# Fitting a nanobody to a MaoC family dehydratase

Let's begin with the surface that the nanobody covered. On our target, a MaoC family dehydratase from Sphingomonadales, a helix ran into a loop with exposed backbone, and nearby loops added proline and tyrosine rings and a few charged side chains.

Here is the target: MVAGSPLPVLEVSISRQDLVRYAGVADDYLPRHWDQAMMQEQGFPDVVVHGWLGTAHLLRAVGQVLSPDEWSLSQYSVRYRRPLYPGMVTCEGEVIAAEPGIRRVSARMLDCDRNVATTAELLYGARTVTNAV

And the starting nanobody, numbered sequentially along its chain: QVQLQESGGGLVQAGGSLRLSCAASRSVTDDYNMNWYRQPPGMQRELVATIMPGNSTYYADSVKGRFTISRDRARNTVYLQMNSLKPEDTGVYYCNARNPDDYYLNPGSYWGQGTQVTVSS

Predicted starting complex, target first:
Amino acid sequence: MVAGSPLPVLEVSISRQDLVRYAGVADDYLPRHWDQAMMQEQGFPDVVVHGWLGTAHLLRAVGQVLSPDEWSLSQYSVRYRRPLYPGMVTCEGEVIAAEPGIRRVSARMLDCDRNVATTAELLYGARTVTNAV
Amino acid sequence: QVQLQESGGGLVQAGGSLRLSCAASRSVTDDYNMNWYRQPPGMQRELVATIMPGNSTYYADSVKGRFTISRDRARNTVYLQMNSLKPEDTGVYYCNARNPDDYYLNPGSYWGQGTQVTVSS
């Protein structure tokens, strides 16, 4: 794996039911995630996906290339640029630095119009075989 | 500051068509959610259609297949083409502009003055 290598593109379906489930897990019941009428009154057509739920999908997508058995996330920076609505979303990204034991990844979540809703910069360190002991 | 001006309302028979326009005082139609709302007589205002910066659209179930939202970026104008009109579509139609980049911090948006649509049976 070299700097500039693209990650596999991952398409994800996120439903309003997923938001209900996630609200319970994260203890995040802010109305923007469930009150569609309120959101529509404010000029948004739908409820919005929790920021960290979107980020969790990005981390899962990166994990398909940087296996958690071999790589540990050591630092991250996430920006929520635009609302992400329920529906089909796309995770994309690339390796931007690759050195022995180090991987830096730039990743993003795109809405159905390919607008960037969330960006992430991720830093991974290699795990050693002896870490478990 | 953004000023929005609706036009194109009027009286039309059921089954007819109207095209509403919303002219913006400056270039906001590219980066904002542009919305059409309507307020039927004696009822609360409701969202009818949205066009987002990337051209995704939303329509209320009551108007799907009959109404089409569109925009002309060069003219800073958003349109609502309303076909197969029904008496239930009667109301004041408002244009609205909402900056999606501010949705966590700034709840405000810009409203037009409204244009009356009356559909006779």

All structures and outcomes here were computed, not measured in an experiment.

At the start, binder Asn33, Asn35 and Tyr37 hydrogen-bonded to the backbone of target Gly43, while binder Thr50, Met52 and Tyr58 gathered around target Pro45. Each mutant was made from the best design so far, which we'll call the baseline.

## 1. G54E and D101N

Predicted binding after G54E and D101N was worse than the baseline's. Gly54, in CDR2, had grazed target Asp113 and Asn115, and Asp101, in CDR3, had formed a salt bridge with target Arg82. The mutant had no reliable pose, but placing an acid near Asp113 or removing the bridge could each have hurt.

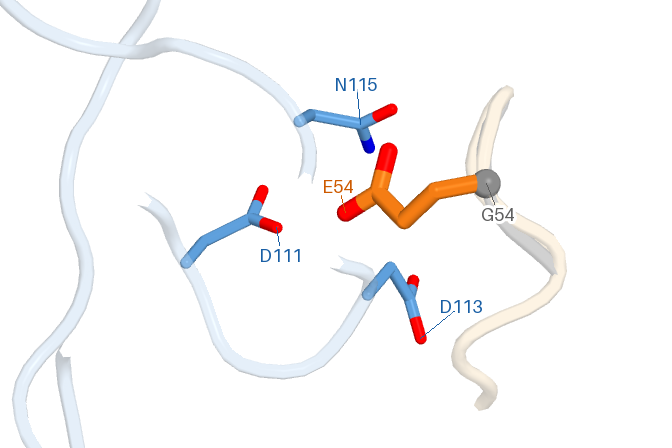
G54E overlaid on the earlier pose, with the old side chain gray, the new one orange, and target Asp111, Asp113 and Asn115 blue. These views use one predicted model apiece and draw its polar contacts as dashes; the text counts only contacts that most of the models share.

## 2. G54K and N99Y

Introducing G54K and N99Y sharply lowered predicted affinity and left the pose uncertain. Lysine might have complemented target Asp113, so charge repulsion seemed an unlikely cause. Perhaps position 54 needed glycine's small size, or tyrosine crowded CDR3, where Asn99 had only brushed target Phe44.

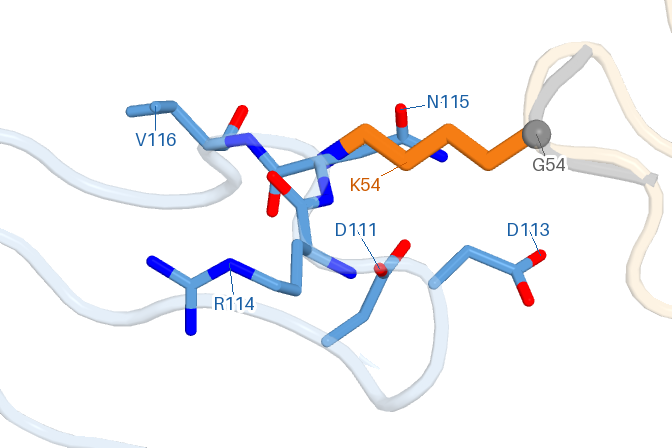
G54K overlaid on the earlier pose, near target Asp113, Arg114 and Asn115.

## 3. N55G and R98V

Here's what N55G and R98V did: they raised predicted affinity, giving us a new baseline. In CDR2, position 55 still only skimmed target Asp113. In CDR3, valine gave up arginine's contacts with target Gln42, including a hydrogen bond, but stayed against Gly43 and Phe44. Binder Pro107 now reached Phe44 too. A compact hydrophobic residue may have suited that ring, though glycine's flexibility could also have helped.

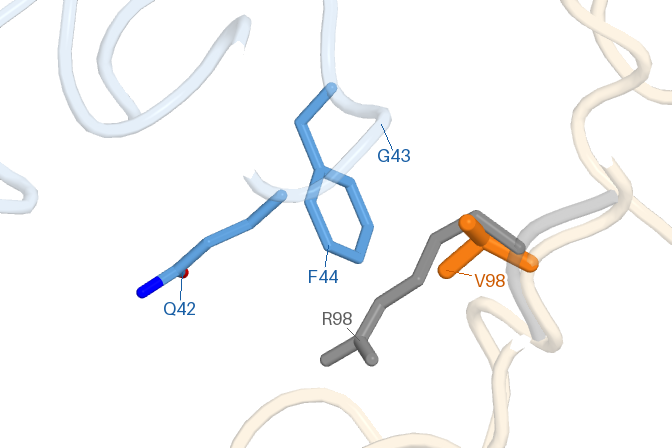
R98V beside target Gln42, Gly43 and Phe44.

## 4. D102Y and L105M

The prediction placed D102Y with L105M below the baseline. Neither CDR3 position had held a steady contact. Now Tyr102 lay against target Arg32 and Val48, and Met105 against target Phe44. However, binder Asp101 lost its salt bridge, and binder Tyr103 left Phe44 and Val48. The new packing apparently did not repay what it displaced.

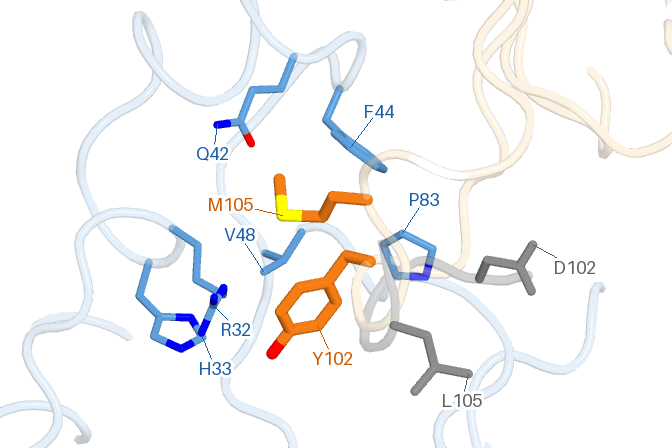
D102Y and L105M near target Arg32, Phe44 and Val48, with the old binder overlaid on the new pose.

## 5. G54A and Y104M

Modelled binding after G54A and Y104M was weaker than the baseline's. Alanine kept glycine's glancing contacts. In CDR3, Tyr104 had by now been resting on target Tyr80, whereas methionine hydrogen-bonded through its backbone to target Arg32. Lost aromatic packing or a strained CDR2 turn could explain the decline.

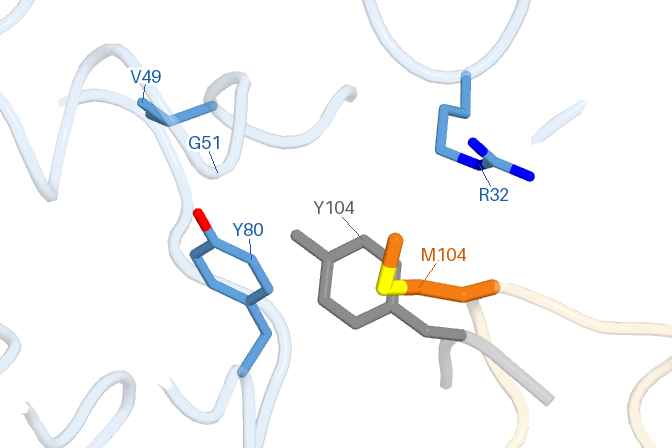
Y104M with target Arg32 and Tyr80.

## 6. S56H and Y58N

Introducing S56H and Y58N into CDR2 greatly reduced expected affinity, and no dependable pose emerged. Ser56 had hydrogen-bonded to target Asp113 through both backbone and side chain. Tyr58 had bonded to target Gln40 while leaning on Pro45. Histidine may have been too bulky for the first job, and asparagine too short for the second.

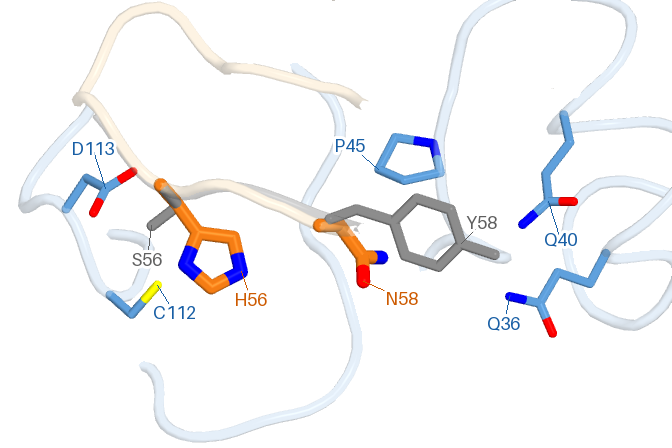
S56H and Y58N overlaid on the earlier pose, near target Gln40, Pro45 and Asp113.

## 7. V28T, P100V and D102Y

What did V28T, P100V and D102Y do? They raised predicted affinity, and all were carried forward. In CDR3, Val100 kept proline's contact with target Pro83 and added Phe44, while positions 28 and 102 had no steady contact before or after. In CDR1, the Asp30 backbone gained a hydrogen bond to target Arg82, and Asn33 gained one to target Tyr85. Removing the rigid proline may have let the loops settle, but no change was tested alone.

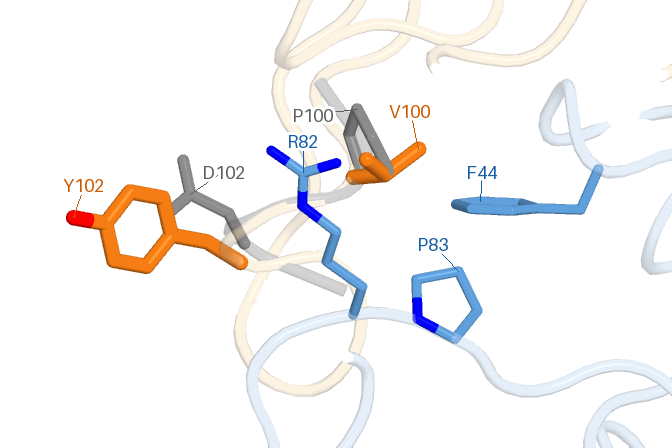
P100V and D102Y with target Phe44, Arg82 and Pro83.

## 8. G55A and V98D

The calculation put G55A with V98D far below the baseline, without a trustworthy pose. Val98 had covered target Gly43 and Phe44, and burying a carboxylate there would probably be costly. Alanine might also have restricted the CDR2 turn beside target Asp113.

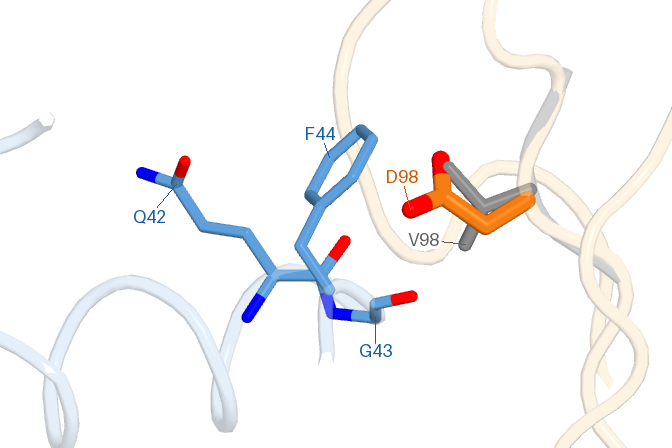
V98D overlaid on the earlier pose, by target Gln42, Gly43 and Phe44.

## 9. N35S and G54L

Predicted binding after N35S and G54L was far worse than the baseline's, and the pose was unresolved. Asn35, in CDR1, had nestled against target Gly43 and bonded to its backbone, which the shorter serine might not reach. Leucine, meanwhile, put a bulky hydrophobic group near polar target Asp113 and Asn115.

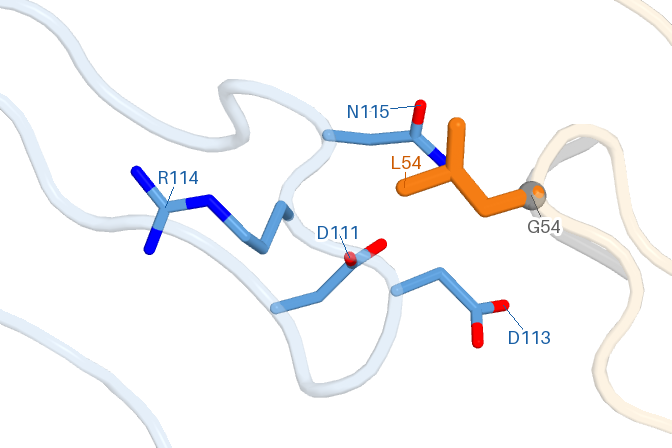
G54L overlaid on the earlier pose, near target Asp113 and Asn115.

## 10. N33I and V98Y

Introducing N33I and V98Y cut modelled affinity steeply, leaving no convincing pose. Isoleucine's side chain could not replace Asn33's hydrogen bonds to target Gly43 and Tyr85. Tyrosine's rigid ring may also have fitted poorly against target Gly43 and Phe44, where small valine and flexible arginine had both found room.

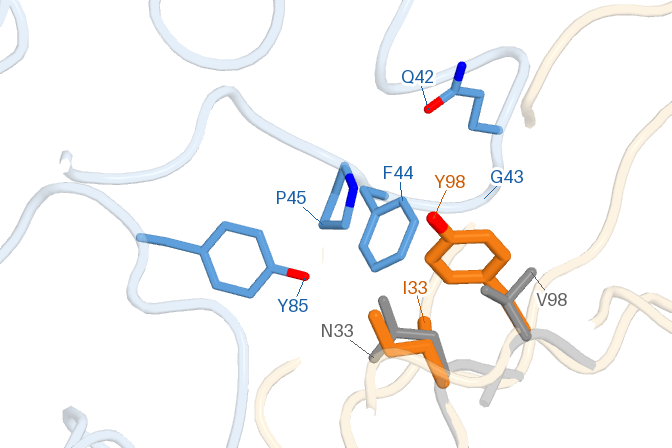
N33I and V98Y overlaid on the earlier pose, near target Gly43, Phe44 and Tyr85.

## 11. T29S and Y103N

Here's what came of T29S and Y103N: predicted affinity rose, and this mutant became the baseline. Position 29, in CDR1, made no lasting contact either way. Tyr103 had been lying against target Arg82 and Pro83, whereas asparagine merely grazed Arg81. These contacts did not explain the gain.

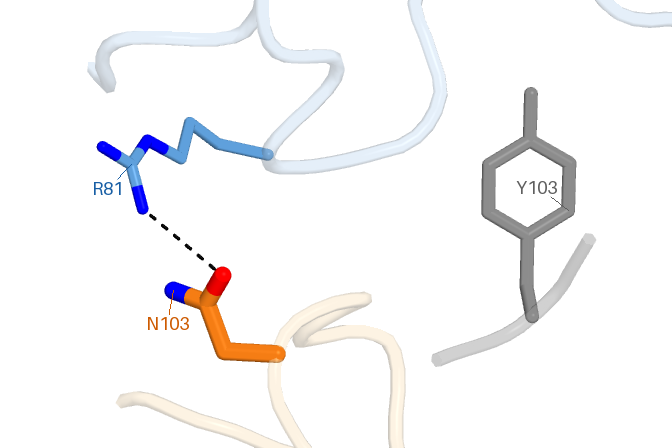
Y103N near target Arg81, with the old binder overlaid on the new pose.

## 12. S56D and Y58W

The prediction ranked S56D with Y58W far below the baseline, and the binder could not be placed with confidence. Aspartate probably faced repulsion from target Asp113, serine's former partner. Tryptophan kept an aromatic surface for target Pro45, but was larger and lacked tyrosine's hydroxyl for bonding to target Gln40.

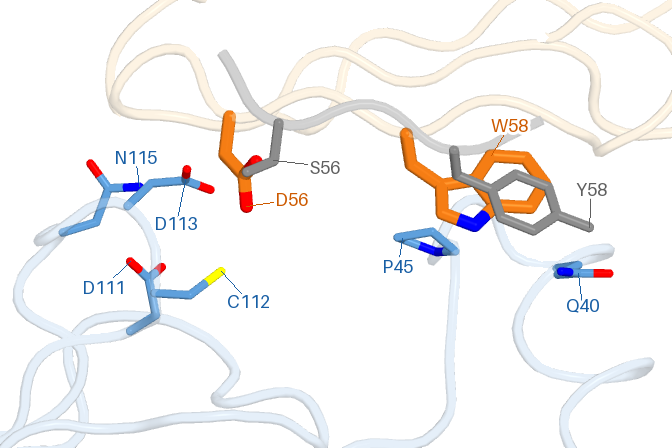
S56D and Y58W with target Gln40, Pro45 and Asp113.

## 13. L105M and N106G

Computed binding after L105M and N106G was better than the baseline's, so both changes stayed. Neither CDR3 position held a steady contact before or after, but binder Val100 shifted from target Phe44 to Arg82. The benefit may have been indirect, through a reshaped loop.

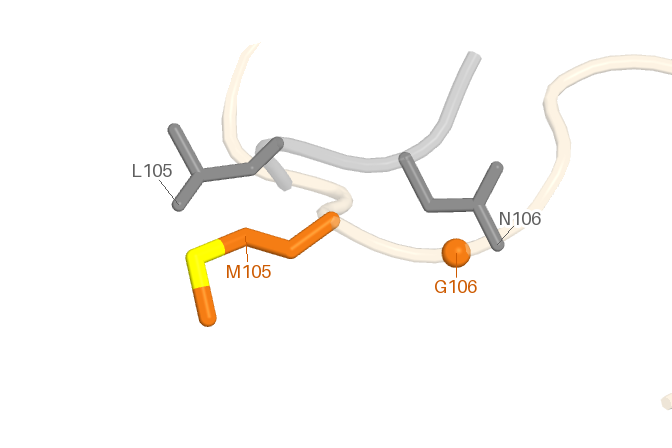
L105M and N106G, with no target residue close enough to draw.

## 14. G108P and S109G

Introducing G108P and S109G left predicted affinity about the same, and the baseline stood. Old and new residues alike made no stable contact, which may be why this end of CDR3 tolerated the pair.

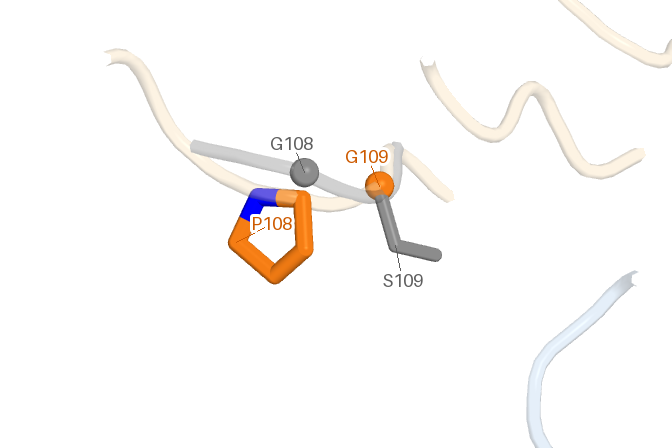
G108P and S109G, with no target residue within drawing range.

## 15. D30S and S109G

And what did D30S and S109G do? They lowered predicted affinity. Ser30 kept the backbone hydrogen bond to target Arg82, and position 109 still had no steady partner. But binder Tyr102, which had by now settled on target Pro83, lost that contact. Asp30 may have helped position CDR3, although the glycine could share the blame.

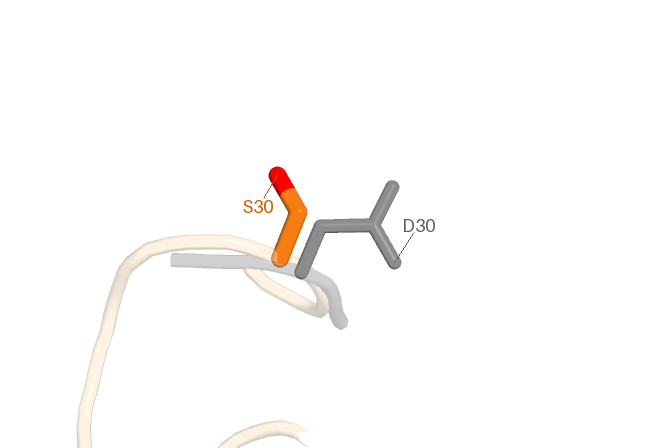
D30S, shown without target residues.

## 16. Y104L and S109G

The calculation placed Y104L with S109G far below the baseline, with no credible pose. Neither position had a steady target contact in this baseline, so direct contacts offered no explanation. Tyr104's ring may have supported the shape of CDR3, an idea consistent with the earlier methionine mutant.

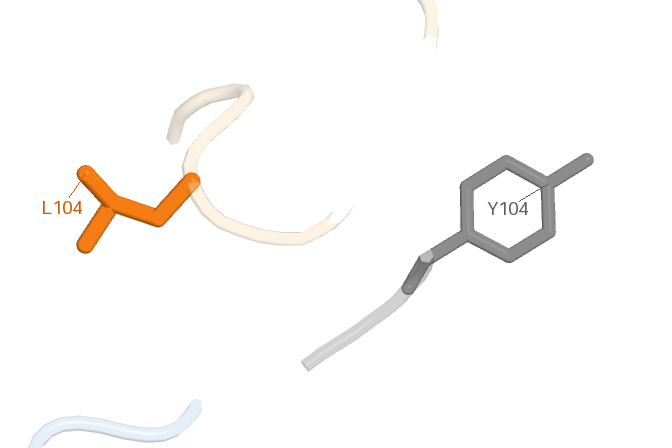
Y104L overlaid on the earlier pose, with no target residue near enough to show.

## What this target wants

The best design was mutant 13, predicted to bind far better than the start, with a confidently modelled interface. It carried V28T, T29S, N55G, R98V, P100V, D102Y, Y103N, L105M and N106G.

Here is its sequence: QVQLQESGGGLVQAGGSLRLSCAASRSTSDDYNMNWYRQPPGMQRELVATIMPGGSTYYADSVKGRFTISRDRARNTVYLQMNSLKPEDTGVYYCNAVNVDYNYMGPGSYWGQGTQVTVSS

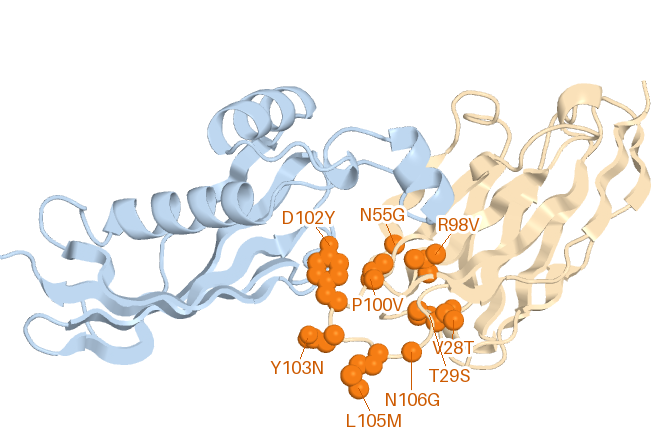
The final complex, with the target pale blue, the binder pale orange and the changed side chains as orange spheres.

So what should we take away? The changes always came in groups, so lessons about single positions are inferences. The predictions favored hydrogen bonds from binder Asn33, Asn35 and Tyr37 to the target backbone around Gly43. In CDR2, they favored a small hydroxyl at 56 for target Asp113 and tyrosine at 58 for target Gln40, with binder Thr50 and Met52 helping to enclose target Pro45.

In CDR3, they favored compact hydrophobic residues: Val98 on target Gly43 and Phe44, and Val100 on target Arg82 and Pro83. Binder Tyr102 ended up lying along target Tyr80 through Pro83, bonded backbone to backbone with Arg81. From CDR1, Asp30's backbone and a salt bridge from Asp31 held target Arg82.

The predictions went against mutants that replaced binder Gly54 or Tyr104, put an acid or a large ring at 98, or disturbed the hydrogen-bonding side chains at 33, 35, 56 and 58. They favored keeping those polar anchors while adjusting the shape and packing of CDR3.